Client: The target is a TonB C-terminal domain-containing protein from Sphingomonas: MMALALQAAAVAPDVGPPRDWSALAPLPFTTQPDYPASLSSFVEDEVKAGHCVPPKRVDGLSQVDISLAVLIVPGGSVKRIVPQAIDCPTVEQYSAGLILKMSRDNIKASPATDTWYRTSMTFTWGK

The starting nanobody, numbered sequentially along its chain, is: QVQLVESGGGLVQAGDSLRLSCAASGRTDSYFTSGWFRQALGKEREFVAVIFLPPGFTYYTDSVKGRFTISRDNAKNTVYLQMNSLKPEDTAVYYCARKSFKGGFGVLDPDGGAYWGQGTQVTVSS

A model of the two together, with the target as the first chain:
């Protein structure tokens, strides 16, 4: 019995965020974004439509969490944004769009070189 | 499957405007992320503009901000790139892309598109 172990590591270029996102500094917003409950409506609809895995239950509510890695260049612009793979591709893209919107002219970091940061979003709905 | 066809490229002079179109055929999902990328001769493909739907938010690379506008016509299943105040530096093949519904891809990355058009040449002479 032989395991094939050379798939992505052998052919993929070394691009993207570090494998361990827990070591990334939090994305430093100049003004902390407001995350109104209405942002969860799209996520709820995607779950109902079967485009997303079932949400977890937290305190009687449905909840989806997602982390994002964000690459900031000197000067504070976003160069790359990579949502966590959570088997909800539409929610992953939605979350990236929200973070890009919230990051526009709103990042107080000006790193010396291209630097990865971490941020997250939580969507909740139900009673 | 989705097929994307770009049109509207051409040869223009510096300061002119062009409007690129990206017509999609196939699935008619109401929610998608679509983008424009460009590749100049001898350079890597680079991000130009993206539109997220929802929430209908747009994002641009710094060099085109204020000059280029991405927009969408849902009835025609078409995404546009309005390019104003064109410069010789904007000369490139322009590609539209629609992002995959597979997770984990970088939204602004050239590798993150699931569907690509054939490209349309834009040439800006001085």
């Amino acid at each position: 019995m032989m395991a094939l172990a050379l798939q992505a590591a052998a052919v993929a270029p070394d691009v993207g965020p570090p494998r361990d996102w827990s070591a990334l500094a939090p994305l430093p917003f100049t003004t902390q974004p407001d995350y109104p409950a209405s942002l969860s409506s799209f996520v709820e609809d995607e779950v109902k439509a079967g485009h997303c895995v079932p949400p977890k239950r937290v305190d009687g509510l449905s909840q989806v969490d997602i982390s994002l890695a964000v690459l900031i260049v000197p000067g504070g612009s976003v160069k790359r944004i990579v949502p966590q793979a959570i088997d909800c591709p539409t929610v992953e893209q939605y979350s990236a769009g929200l973070i890009l919107k919230m990051s526009r002219d709103n990042i107080k970091a000006s790193p010396a070189t291209d630097t990865w940061y971490r941020t997250s979003m939580t969507f909740t709905w139900g009673k | 499957q989705v097929q994307l066809v770009e049109s509207g490229g051409g040869l223009v002079q510096a300061g002119d405007s062009l409007r690129l179109s990206c017509a999609a055929s196939g699935r008619t999902d109401s929610y998608f992320t679509s983008g424009w990328f460009r590749q100049a001769l001898g350079k890597e493909r680079e991000f130009v503009a993206v539109i997220f739907l929802p929430p209908g938010f747009t994002y641009y690379t710094d060099s085109v901000k204020g000059r280029f506008t991405i927009s969408r016509d849902n009835a025609k299943n078409t995404v546009y790139l309005q390019m104003n105040s064109l410069k010789p530096e904007d000369t490139a093949v322009y590609y539209c892309a629609r992002k995959s519904f597979k997770g984990g891809f970088g939204v602004l990355d050239p590798d993150g598109g699931a569907y690509w058009g054939q490209g349309t040449q834009v040439t800006v002479s001085s």

Consultant: Every structure and binding effect here is a computer prediction rather than a measurement.

Client: How would you characterise the effect of Y59L+D109G on binding?

Consultant: Very unfavourable: predicted binding suffers greatly. In the starting nanobody, our baseline, Y59 in CDR2 rests on target L100, and D109 in CDR3 forms a salt bridge with target R80. The mutant has no reliable pose. Losing the ring, the charge or both could be responsible.

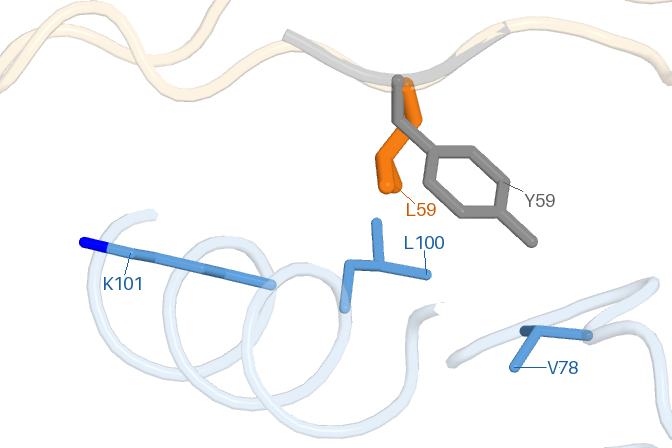
Y59L near target V78, L100 and K101, with the old side chain gray, the new one orange and target residues blue. Each close-up shows one of several predicted models, with close polar atoms joined by dashes; only those that persist from model to model count as bonds in the text.

Client: Up, down or flat: binding after Y59T+G104L+F105I?

Consultant: Far down, by prediction. The mutations remove the ring beside target L100 and alter CDR3 where G104 and F105 graze the target around P83. The mutant cannot be placed with confidence, so the blame stays unassigned.

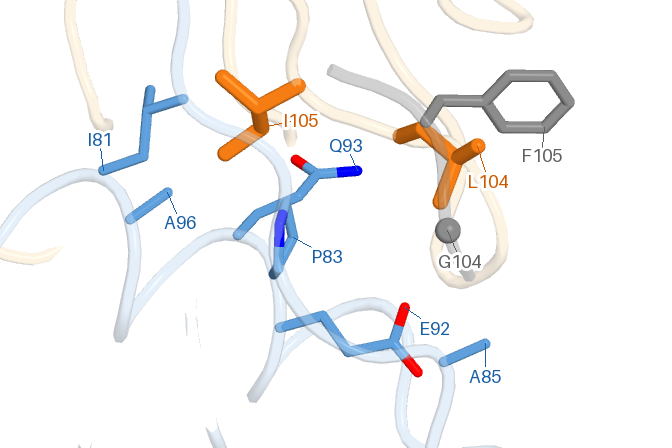
G104L+F105I near target I81, P83, A85 and E92.

Client: Is F52N a good idea or a bad idea?

Consultant: A bad idea; predicted binding drops. F52 in CDR2 lies against G97 and L100 on a target helix, and no dependable pose emerges with asparagine. Glycine leaves room for a ring to lie flat, a spot that a small polar side chain probably covers poorly.

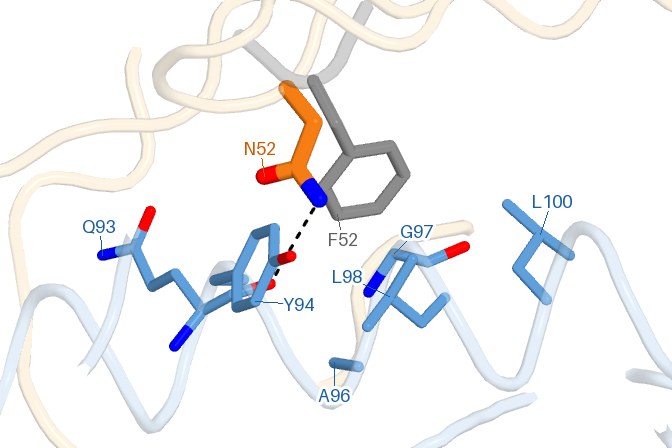
F52N beside target Q93, G97 and L100.

Client: Is binding worse or better with Y59E+G104K+L108S?

Consultant: Far worse, as modelled. Nanobody Y59 and L108 both touch target L100, while G104 only skims the surface. There is no credible pose to inspect, but making both of those L100 partners polar plausibly costs hydrophobic contact.

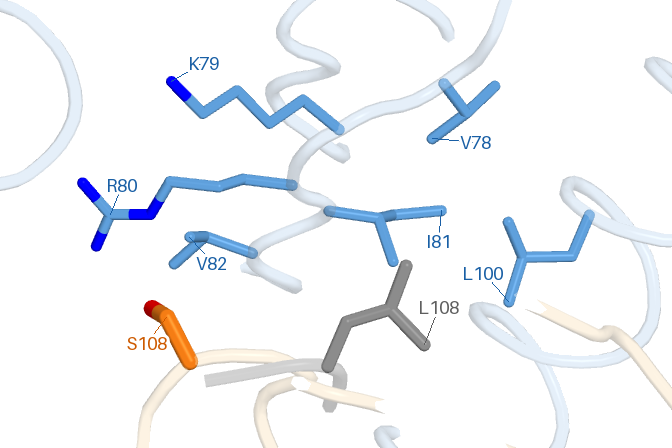
L108S near target V78, I81 and L100.

Client: Explain what F101L+V107F+L108V does to binding.

Consultant: It leaves predicted binding about unchanged, so the baseline stays. Nanobody residue 101 keeps target P89 but loses T90. Residue 107 trades a backbone hydrogen bond to target I81 and contact with A96 for contact with L100. Residue 108 keeps target L100 and adds K79. These hydrophobic swaps seem to balance out.

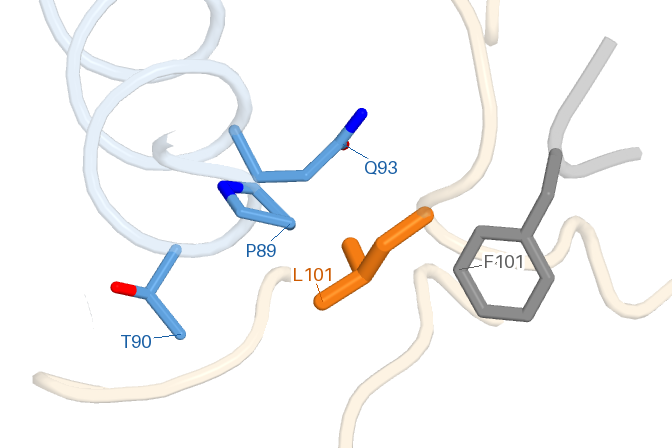
F101L beside target P89, T90 and Q93.

Client: Is G106D+L108D an upgrade over the baseline?

Consultant: No, it's a large predicted downgrade. Nanobody G106 brushes target I81 and V82, and L108 leans on target L100; the mutant finds no convincing pose. A carboxylate next to a leucine could be costly, though this pair doesn't separate the two mutations.

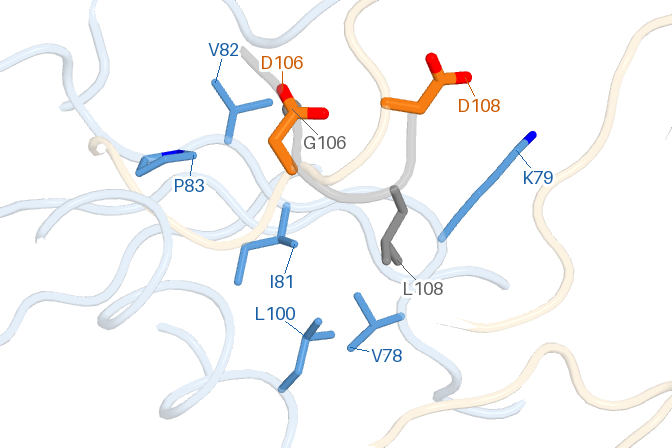
G106D+L108D near target I81, V82 and L100.

Client: What is the effect of P54V+F105I?

Consultant: Favourable: predicted binding improves, and this becomes the baseline. In CDR2, P54 touches target Y94, whereas V54 reaches target F42. Nanobody I105 stays peripheral, grazing target I81 as well as P83. Elsewhere, nanobody Y31 gains contact with target P89, and F52 with target Q93. Replacing proline may let the loop settle differently, but neither mutation is tested alone.

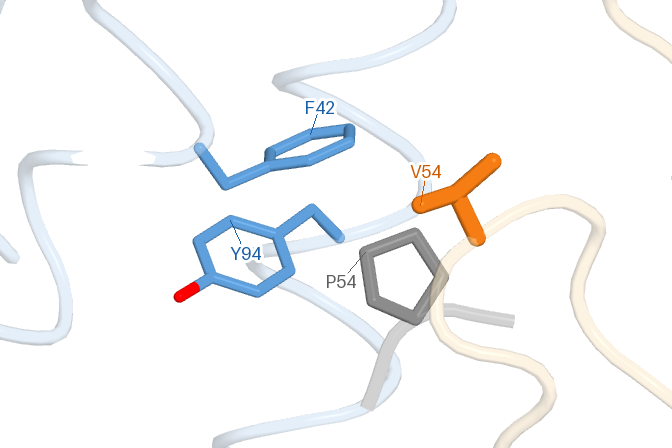
P54V beside target F42 and Y94.

Client: Does binding go up, down or stay flat after V107Y?

Consultant: Down, in the prediction. Nanobody V107 now lightly touches target I81 and L100, and tyrosine keeps only the I81 touch. Nanobody V54 also gains a backbone hydrogen bond to target Q93, so the contacts don't readily explain the drop.

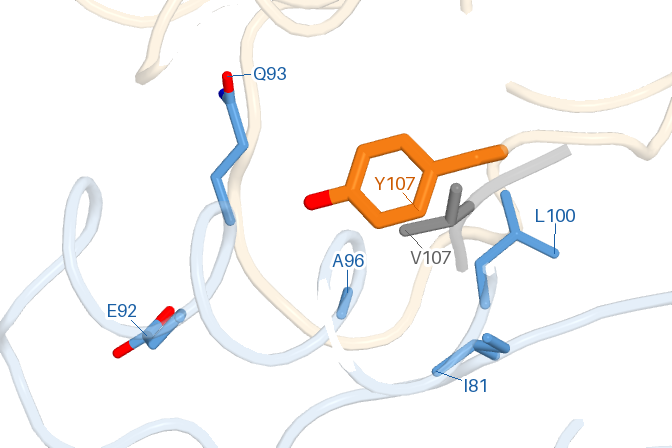
V107Y near target I81, Q93 and L100.

Client: And L53E, good idea or bad?

Consultant: Good idea; predicted affinity rises, and the mutation joins the baseline. L53 in CDR2 hardly reaches target Q93, but in the mutant both E53 and V54 make backbone hydrogen bonds to it. Nanobody L108 and D109 also pick up target K79. The benefit may come from loop positioning, since no salt bridge appears for the new charge.

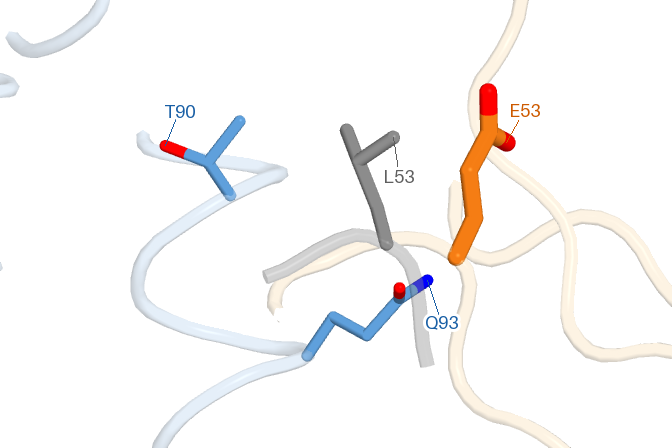
L53E near target T90 and Q93.

Client: Worse or better with F32Y?

Consultant: Neither; computed binding is about the same, and F32 stays. Its backbone hydrogen bond from CDR1 to target Q93 fades to a light touch with tyrosine. Nanobody Y59 gains target K101 while L108 loses target K79, perhaps an even trade overall.

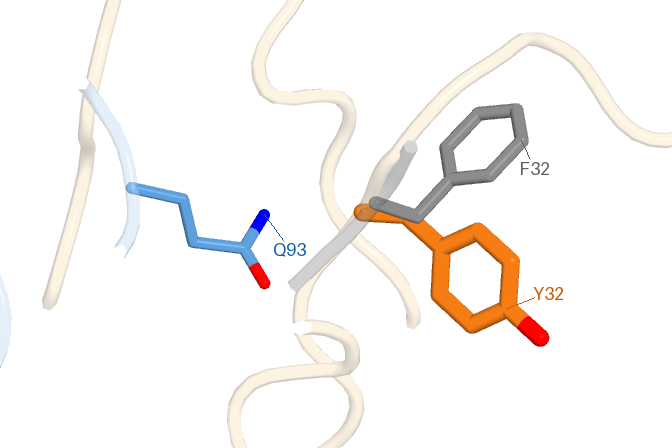
F32Y beside target Q93.

Client: What does F52N do to binding on this baseline?

Consultant: It severely impairs predicted binding. Nanobody F52 now spans target Q93, A96, G97 and L100, and asparagine again leaves no trustworthy pose. The ring's broader role may explain why the loss is larger this time.

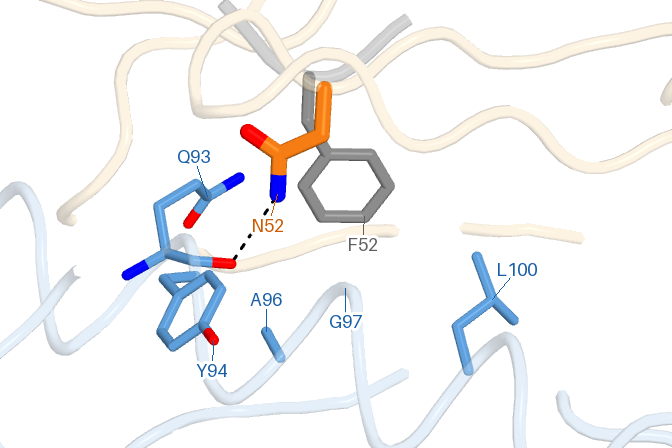
F52N beside target Q93, A96, G97 and L100.

Client: Is P55M+F57W+D109E an upgrade?

Consultant: No, a predicted downgrade. Nanobody M55 retains target Y94, while W57 loses Y94 but keeps G97, L98 and K101. Nanobody E109 holds neither the aspartate's salt bridge to target R80 nor its contact with K79, despite having the same charge. Nanobody F52 also loses target Q93 and A96, and Y60 its backbone hydrogen bond to target R104. Any of these losses could contribute.

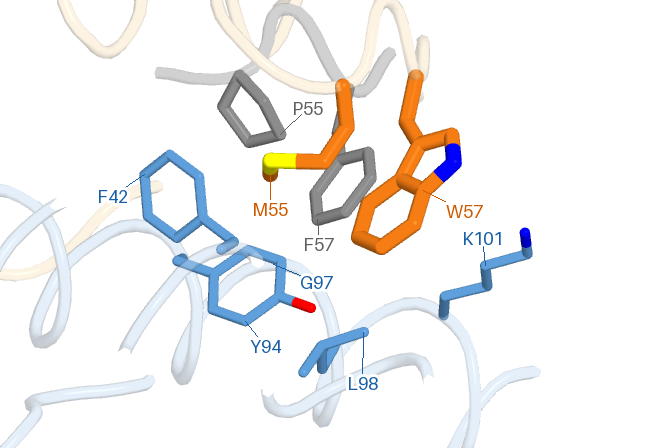
P55M+F57W near target Y94, G97, L98 and K101.

Client: How would you characterise G106D+L108D on the current baseline?

Consultant: Very unfavourable: modelled binding suffers badly. Nanobody residue 106 moves from a faint touch to firmer contact with target R80, but residue 108 loses target V78, keeping K79. Although nanobody V54 and V107 gain contacts, F52 lets go of target Q93 and A96, and E53 loses its hydrogen bond. Removing the hydrophobic leucine may unsettle the wider interface.

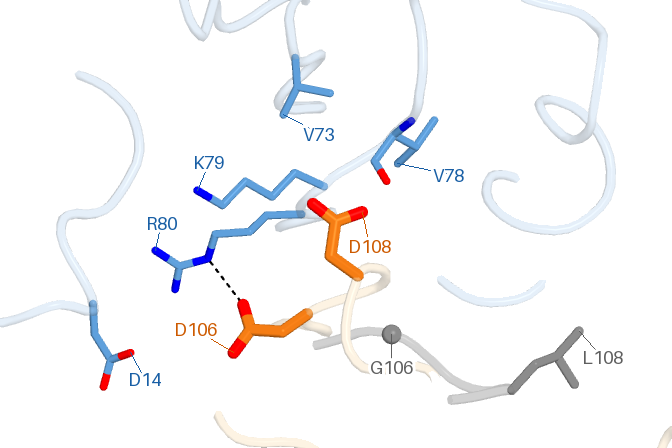
G106D+L108D near target V78, K79 and R80.

Client: Up, down or flat with F101H+G103R+G112K?

Consultant: Up, by prediction, and all three enter the baseline. Nanobody F101 sits against target P83, Q93 and A96, whereas H101 meets P89, E92 and Q93, a more polar patch that may suit histidine. Nanobody residue 103 has no stable contact before or after, and residue 112 still only grazes target D14. No single mutation can take the credit.

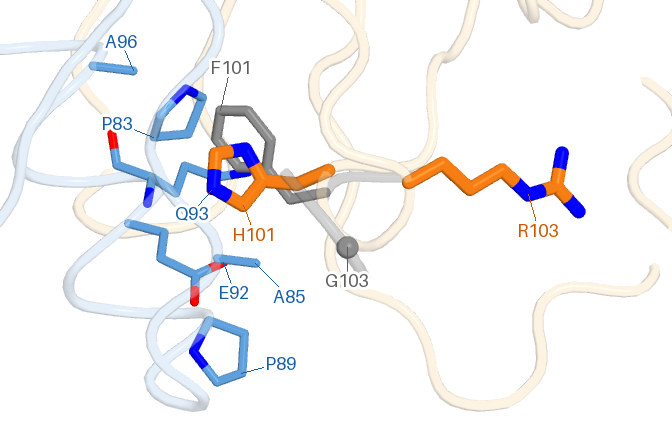
F101H+G103R near target P83, P89, E92 and Q93.

Client: G106D by itself: good idea or bad?

Consultant: Good idea; expected affinity rises, making this the baseline. Nanobody G106 scarcely touches target R80 and I81. D106 lies against both and V82, forming a salt bridge with R80 and a hydrogen bond to the I81 backbone. The pose shifts: nanobody Y31 leaves target P89 and T90, while F32 exchanges its backbone hydrogen bond for packing against target F42, T90 and Q93. This suggests L108D is the liability in the earlier pairs, although the baselines differ.

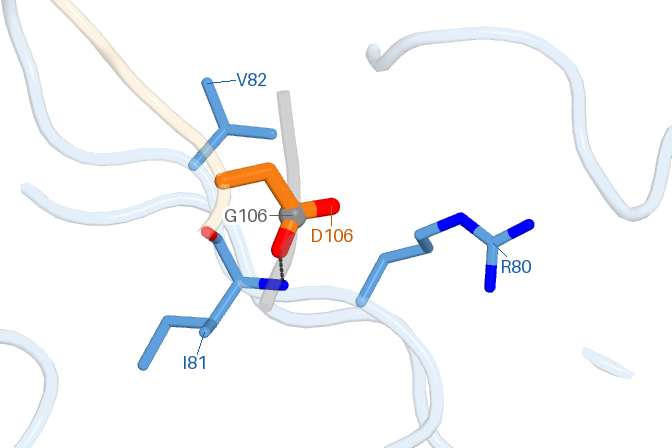
G106D beside target R80, I81 and V82.

Client: Which design comes out best overall?

Consultant: The one carrying L53E+P54V+F101H+G103R+F105I+G106D+G112K, with a confidently modelled interface and far better predicted binding than the start: QVQLVESGGGLVQAGDSLRLSCAASGRTDSYFTSGWFRQALGKEREFVAVIFEVPGFTYYTDSVKGRFTISRDNAKNTVYLQMNSLKPEDTAVYYCARKSHKRGIDVLDPDKGAYWGQGTQVTVSS

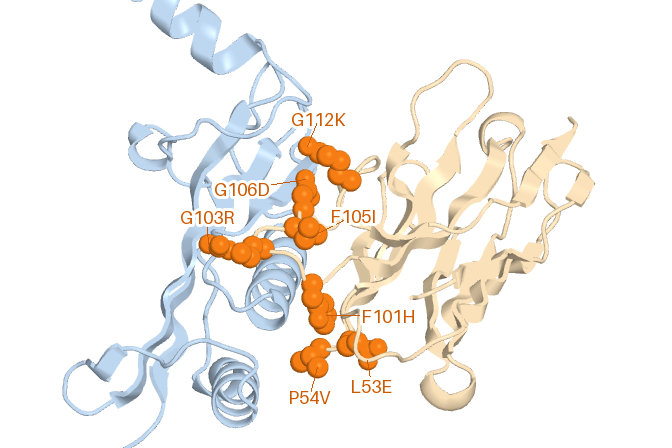
The whole final complex, with the target pale blue, the binder pale orange and side chains that differ from the start as orange spheres.

Client: So what does this target want from a binder?

Consultant: The predictions favour hydrophobic cover for the target's helical face from Q93 to K101, along with nearby F42. Nanobody F32, F52, V54, F57 and Y59 supply it, with the clearest evidence for the ring at 52. Target Q93 also takes hydrogen bonds from nanobody T33 and the S100 backbone.

In CDR3, they favour a hydrophobic residue at 108, against target V78, I81 and L100, and aspartate at 106, facing target R80. In the final pose, nanobody H101 rests on target P89 and R103 forms a salt bridge with target D87, though their separate contributions are unknown.

They argue against asparagine at nanobody position 52 and tyrosine at 107. Replacing Y59 or D109, or making 108 polar, also looks risky, though that evidence comes only from combined mutations.